The target was the CsbD-like domain-containing protein from Gordonia.

Target sequence: MDKDEAKTGLAGVVEGVKGKAKEMTGKVMGDEEVTGQGLEEQKAAAAKRDSARHAAEADKHQAQADAKHTEADLREER

Starting minibinder, 79 residues: SIRLRRAGRRISRRLLKEKSGYIDEDAQRLLDLQDKVLDPNTSEDEVDRSFDEIERIGKKFGKKVLAKILQIIAVVAAN

This is the structural model for those sequences.
């Protein structure tokens, strides 16, 4: 995972903590608006974590494809 | 940041001591759990389990105290 992908994933973890604490505060205080804000923040944080994970998977697949192309090129020369 | 986490822990410790008169094992665990969820290296699964435990233990100190602990966590996490 490169540095930008890692930073996006860590920001998603931090924003998830904020959202969860906010949701729980809202539930404890009986404040539906605060609870809803916390849930939306958790949803946004999860999307950031998913985006970082998908970017890392795409990098892995590209490296695997590059390796297969090199192997195929060498085999054809024979 | 580390400075904000330290300030948050001091505020939470003061709150718990004021509620109970001393820091017992439950209060110490709450403070440790607060630090754990605010540590960016803590895994998502451990954060989830830690919030469940914060709720369970925090209820022992009352609704207002639990709400204030959660608010401190939210403020520290935002910065």
């Amino acid at each position: 995972m490169d540095k930008d992908e890692a930073k996006t994933g860590l920001a998603g973890v931090v924003e998830g903590v904020k959202g969860k604490a906010k949701e729980m505060t809202g539930k404890v205080m009986g404040d539906e608006e605060v609870t809803g804000q916390g849930l939306e923040e958790q949803k946004a944080a999860a999307a950031k974590r998913d985006s970082a994970r998908h970017a890392a998977e795409a990098d892995k697949h590209q490296a695997q494809a590059d390796a297969k192309h090199t192997e195929a090129d060498l085999r054809e020369e024979r | 940041s580390i400075r904000l986490r330290r300030a948050g822990r001091r505020i939470s410790r003061r709150l718990l001591k004021e509620k109970s008169g001393y820091i017992d094992e439950d209060a110490q665990r709450l403070l440790d759990l607060q630090d754990k969820v605010l540590d960016p290296n803590t895994s998502e699964d451990e954060v989830d389990r830690s919030f469940d435990e914060i709720e369970r233990i925090g209820k022992k100190f009352g609704k207002k105290v639990l709400a204030k602990i959660l608010q401190i966590i939210a403020v520290v996490a935002a910065n």

Nothing here was tested at the bench; the structures and outcomes are all computed predictions.

## Mutant 1: positions 55 and 77

Changing the binder's glutamate 55 to phenylalanine and alanine 77 to glutamate was predicted to reduce affinity, so the starting design remained the reference, the best design so far. Phe55 kept the old contact with target Met24 and added Val28. Glu77 lay against target Val14, Val17 and Lys18, where alanine had met only Lys18. Placing a charge beside two valines may have been costly, though neither substitution was isolated.

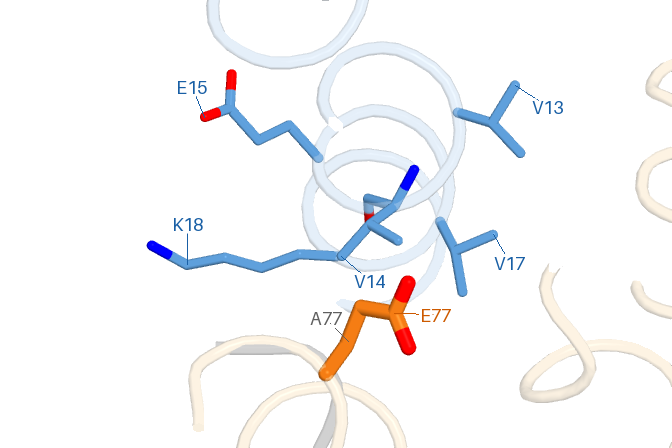
Alanine 77 to glutamate, with the old side chain in gray, the new one in orange and target residues, including Val14, Val17 and Lys18, in blue. Throughout, dashed lines are the polar contacts of just the one model drawn; only those that persist from model to model count as bonds in the text.

## Mutant 2: position 68

The lysine 68 to arginine mutant had predicted binding on par with the reference and was not kept. Neither side chain, on binder helix 4, made lasting contact with the target, so exchanging one positive charge for another probably changed little.

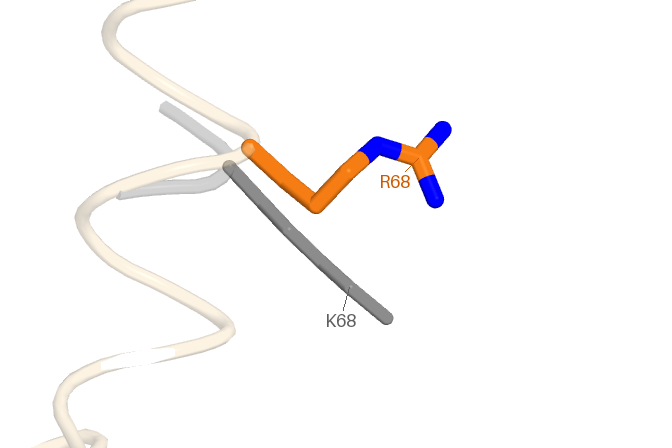
Lysine 68 to arginine, with no target residue near enough to draw.

## Mutant 3: position 63

When lysine 63 to glutamate was modeled, it appeared to impair binding and was dropped. Both versions of this helix 4 residue rested against target Val28, so the contacts did not explain the cost of reversing the charge.

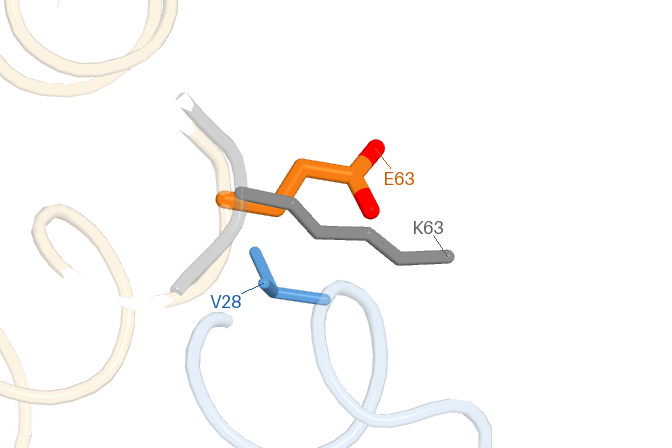
Lysine 63 to glutamate beside target Val28.

## Mutant 4: position 73

Changing isoleucine 73 to tryptophan lowered predicted affinity, and the reference stood. Ile73 in helix 4 had sat against target Ala21, whereas tryptophan only grazed it. The broad, rigid ring presumably fitted this spot less well.

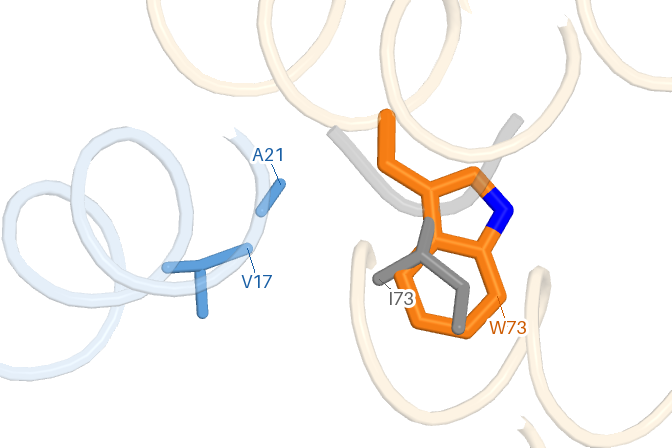
Isoleucine 73 to tryptophan with target Val17 and Ala21.

## Mutant 5: positions 70 and 74

With leucine 70 to tyrosine and alanine 74 to glutamate, computed binding was stronger, and this mutant became the reference. Tyr70 retained leucine's contacts with target Met24 and Thr25 and also reached Val28. One turn along helix 4, Ala74 had only brushed target Lys18 and Ala21, while Glu74 settled against Lys22.

An aromatic ring plausibly suited the largely nonpolar patch, and an acid the nearby lysines, although no salt bridge was seen for Glu74. The gain belonged to the pair, and came despite binder Phe51 losing contact with target Met24.

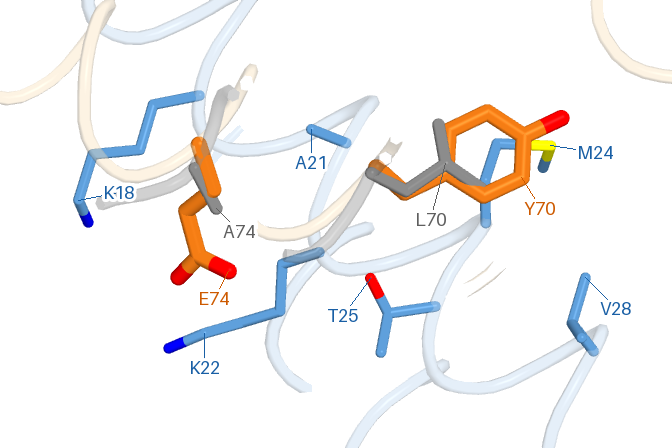
Leucine 70 to tyrosine and alanine 74 to glutamate with target Lys22, Met24, Thr25 and Val28.

## Mutant 6: positions 37 and 78

Modeled together, valine 37 to tryptophan and alanine 78 to methionine appeared to impair binding severely, and both were discarded. Val37 in helix 2 had skimmed target Val17, and Ala78 in helix 4 had leaned on target Lys18. The mutant could not be placed reliably on the target, so crowding by the larger side chains was only a guess.

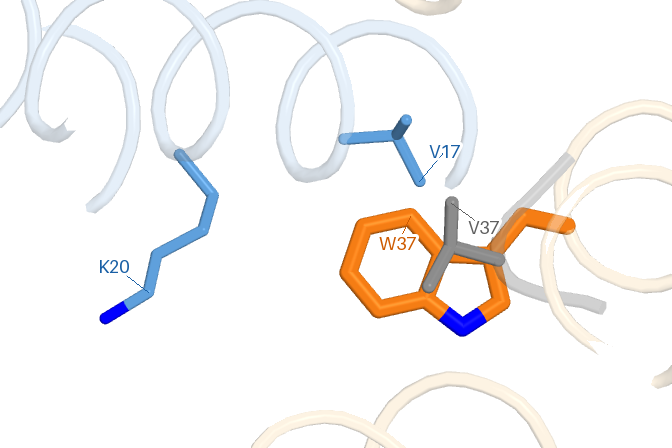
Valine 37 to tryptophan with target Val17 and Lys20.

## Mutant 7: position 51

Changing phenylalanine 51 to leucine cut predicted affinity sharply, so phenylalanine stayed. From helix 3, its ring had spanned target Val17, Lys20 and Ala21, but leucine reached only Lys20. A new salt bridge from binder Asp52 to that lysine did not compensate. Being hydrophobic was apparently not enough here without the ring's reach and flat face.

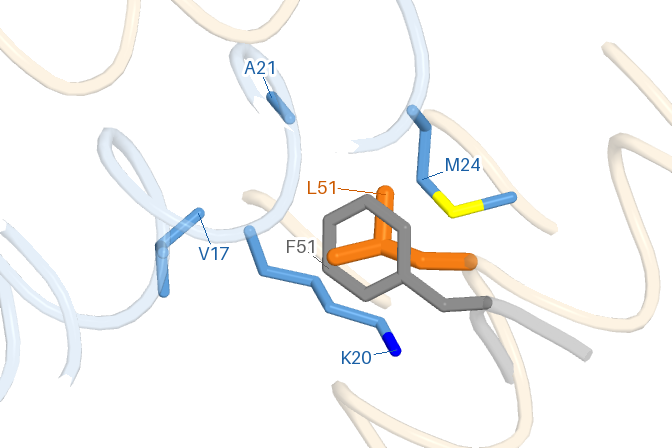
Phenylalanine 51 to leucine with target Val17, Lys20, Ala21 and Met24.

## Mutant 8: positions 51 and 70

The mutant combining phenylalanine 51 to leucine with tyrosine 70 to phenylalanine had far weaker predicted binding than the reference and was set aside. Leu51 again lost target Val17 and Ala21, while Phe70 kept all of tyrosine's partners. New contacts from binder Val47, Asp52 and Glu55 to target Val17, Lys20 and Lys27, respectively, brought no rescue. Given mutant 7, Leu51 was the likely cause.

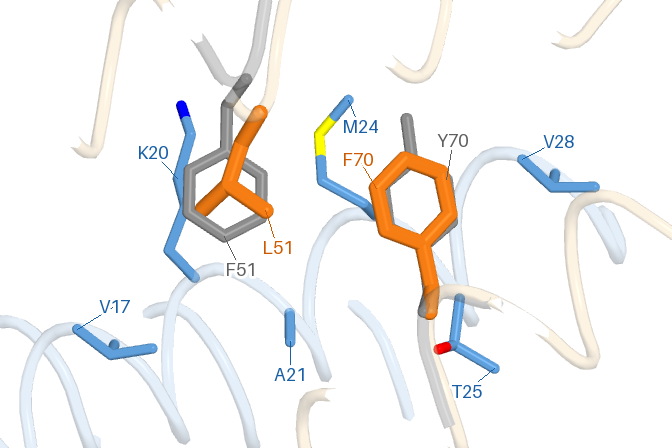
Phenylalanine 51 to leucine and tyrosine 70 to phenylalanine with target Val17, Lys20, Met24 and Val28.

## Mutant 9: positions 55 and 71

In the model, glutamate 55 to phenylalanine with glutamine 71 to methionine left binding about the same, and neither was kept. Binder position 55 traded the reference's salt bridge to target Lys27 for nonpolar contact with Met24 and Val28. Met71 touched target Thr25 as glutamine had, and binder Ala77 lost contact with target Val17. The gains and losses may have canceled.

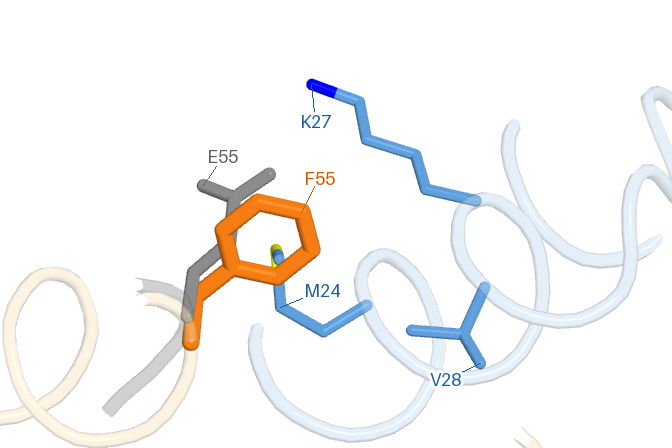
Glutamate 55 to phenylalanine with target Met24, Lys27 and Val28.

## Mutant 10: positions 71 and 74

Changing glutamine 71 to leucine and glutamate 74 to glycine was expected to reduce affinity, leaving the reference in place. Leu71 hardly reached target Thr25, glutamine's partner. Gly74 gave up target Lys22 and only brushed Lys18 and Ala21. Both contacts thus loosened, and glycine may also have destabilized helix 4.

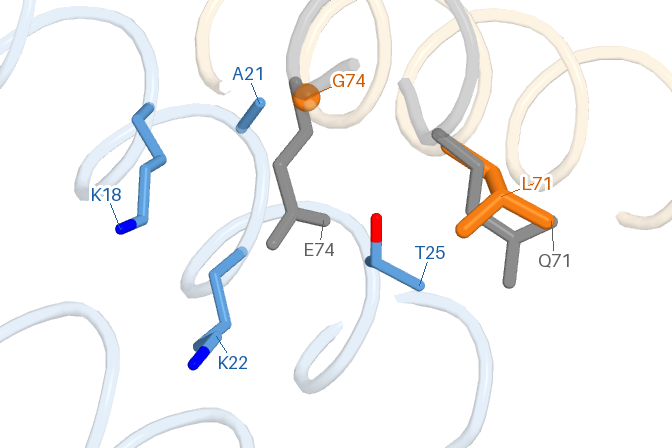
Glutamine 71 to leucine and glutamate 74 to glycine with target Lys18, Ala21, Lys22 and Thr25.

## Mutant 11: positions 70 and 71

For tyrosine 70 to tryptophan with glutamine 71 to serine, computed binding was weaker, and the pair was dropped. Despite its size, Trp70 held only target Met24 and Thr25, losing Val28, while the short Ser71 scarcely reached Thr25. Either loss could have contributed.

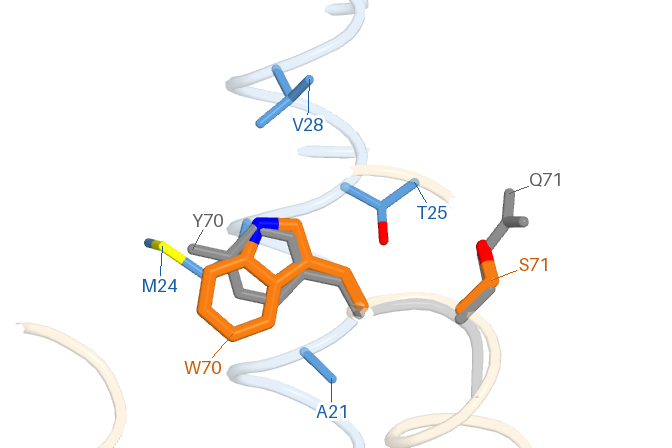
Tyrosine 70 to tryptophan and glutamine 71 to serine with target Met24, Thr25 and Val28.

## Mutant 12: positions 44 and 74

Modeling glutamate 44 to aspartate with glutamate 74 to lysine suggested impaired binding, so neither was carried forward. The shorter Asp44 in helix 3 preserved the salt bridge to target Arg49 but no longer packed against it. Lys74 only grazed target Lys18, Ala21 and Lys22, and binder Gln71 lost target Thr25. Repulsion among the lysines was a plausible factor, though it could not be separated from the change at 44.

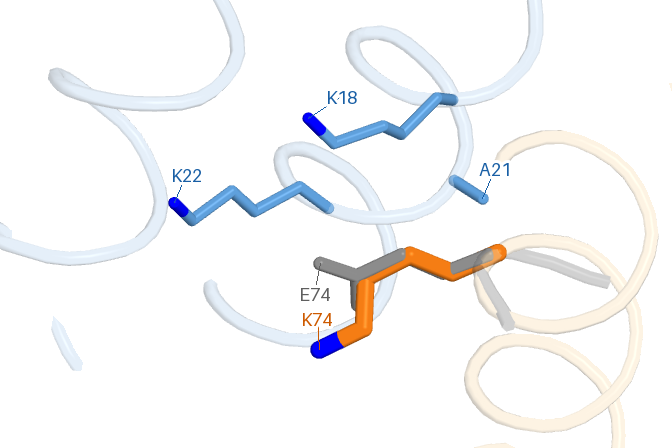
Glutamate 74 to lysine with target Lys18, Ala21 and Lys22.

## Mutant 13: position 70

Changing tyrosine 70 to phenylalanine alone did not appreciably alter predicted affinity, and tyrosine was retained. Either ring covered target Met24, Thr25 and Val28, and binder Glu55 gained some packing against target Lys27. The hydroxyl therefore seemed dispensable, which further implicated Leu51 in mutant 8.

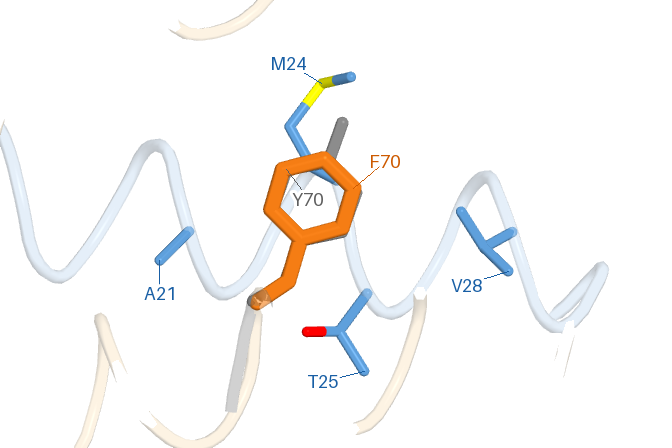
Tyrosine 70 to phenylalanine with target Met24, Thr25 and Val28.

## Mutant 14: positions 67 and 70

The mutant carrying alanine 67 to isoleucine and tyrosine 70 to isoleucine had weaker predicted binding and was not kept. Ile67 added target Val28 to alanine's contact with Met29. Ile70 met target Ala21 and Met24 but lost Thr25 and Val28. Binder Phe51 regained target Met24, yet binder Gln71 and Ile73 lost their respective partners, Thr25 and Ala21. Two beta-branched side chains may have changed how helix 4 sat on the target.

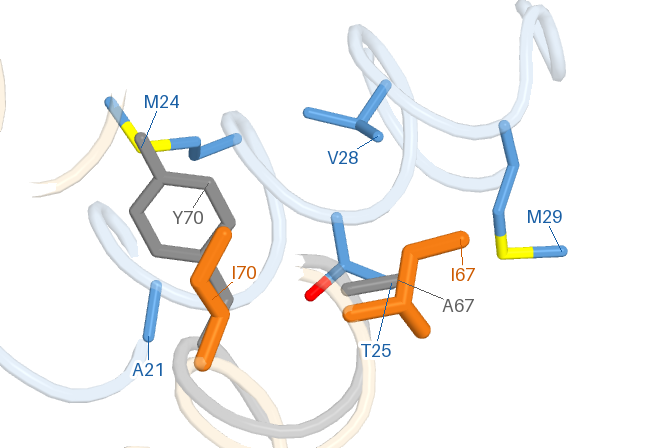
Alanine 67 to isoleucine and tyrosine 70 to isoleucine with target Ala21, Met24, Val28 and Met29.

## Mutant 15: position 44

When glutamate 44 to leucine was modeled, it appeared to enhance binding, giving a new reference. Leucine still lay against target Arg49 but could not form the salt bridge. Aspartate in mutant 12 had done the reverse, keeping the bridge without the packing. Nonpolar contact with the arginine thus seemed worth more here than charge pairing, perhaps because leucine sheds water more cheaply.

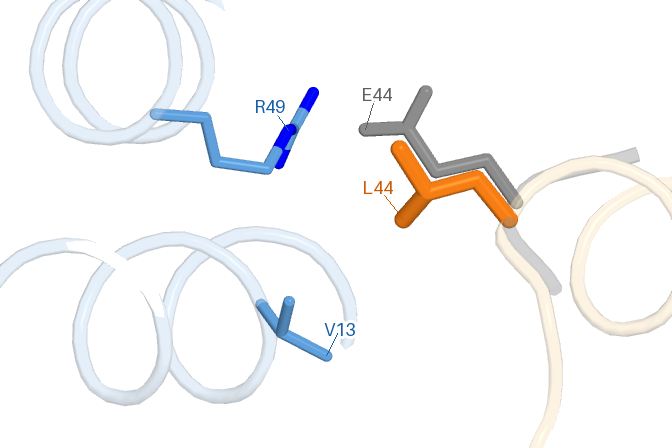
Glutamate 44 to leucine with target Val13 and Arg49.

## Mutant 16: positions 40 and 73

Changing proline 40 to methionine and isoleucine 73 to methionine raised predicted affinity, and both were kept. Pro40, in a binder loop, had only skimmed target Leu10 and Val13, whereas Met40 packed against Leu10. Binder position 73 switched from target Ala21 to Val17.

The binder also shifted on the target. Its Leu44 gained target Gly9, its Val47 gained Val13, and its Asp45 formed a salt bridge with Arg53. In exchange, binder Phe51, Glu55 and Lys63 lost target Ala21, Lys27 and Val28, respectively. Flexible methionines may have suited this hydrophobic stretch, but neither could be credited alone.

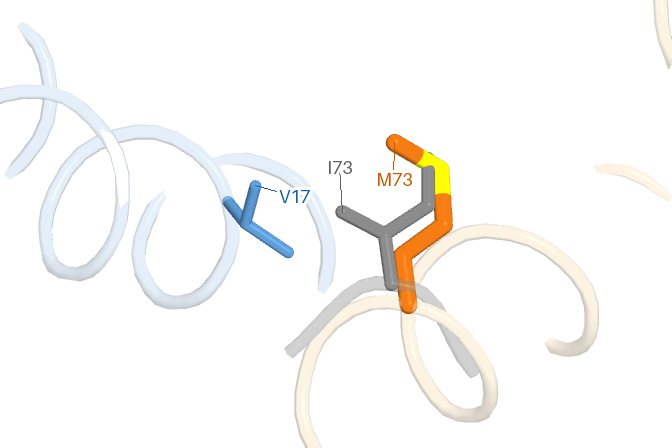
Isoleucine 73 to methionine beside target Val17, with the old binder laid onto the new pose.

## The resulting design

Mutant 16 was the best overall, with far better predicted binding than the start. It carried the new residues Met40, Leu44, Tyr70, Met73 and Glu74.

Final sequence: SIRLRRAGRRISRRLLKEKSGYIDEDAQRLLDLQDKVLDMNTSLDEVDRSFDEIERIGKKFGKKVLAKIYQIMEVVAAN

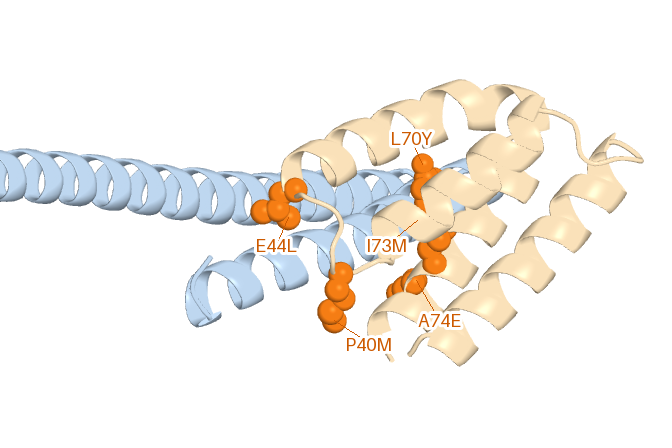
The final complex, with the target pale blue, the binder pale orange and side chains that differ from the start as orange spheres.

## What the predictions favored

The predictions favored nonpolar coverage of the target's helical face from Gly9 to Val28. The clearest requirement was the aromatic ring of binder Phe51, which ended up against target Gly16, Val17, Lys20 and Arg49. Tyrosine and phenylalanine had served about equally at binder position 70, and in the final pose tyrosine lay on target Lys20 and Ala21. Leucine was preferred to glutamate at binder position 44, and methionines at 40 and 73 were favored as a pair, covering target Leu10 and Val17.

Polar contacts bordered this core. Binder Asp45 formed a salt bridge with target Arg53, and binder Asp48 with both Arg49 and Arg53. Binder Glu74 rested on target Lys18, and binder Gln71 hydrogen-bonded to target Thr25.

The predictions argued against leucine at binder position 51, tryptophan at 73 and glutamate at 63. Less certainly, since these were tried only in pairs, they disfavored tryptophan or isoleucine at 70, glycine or lysine at 74, glutamate at 77, and added bulk at 37 and 78.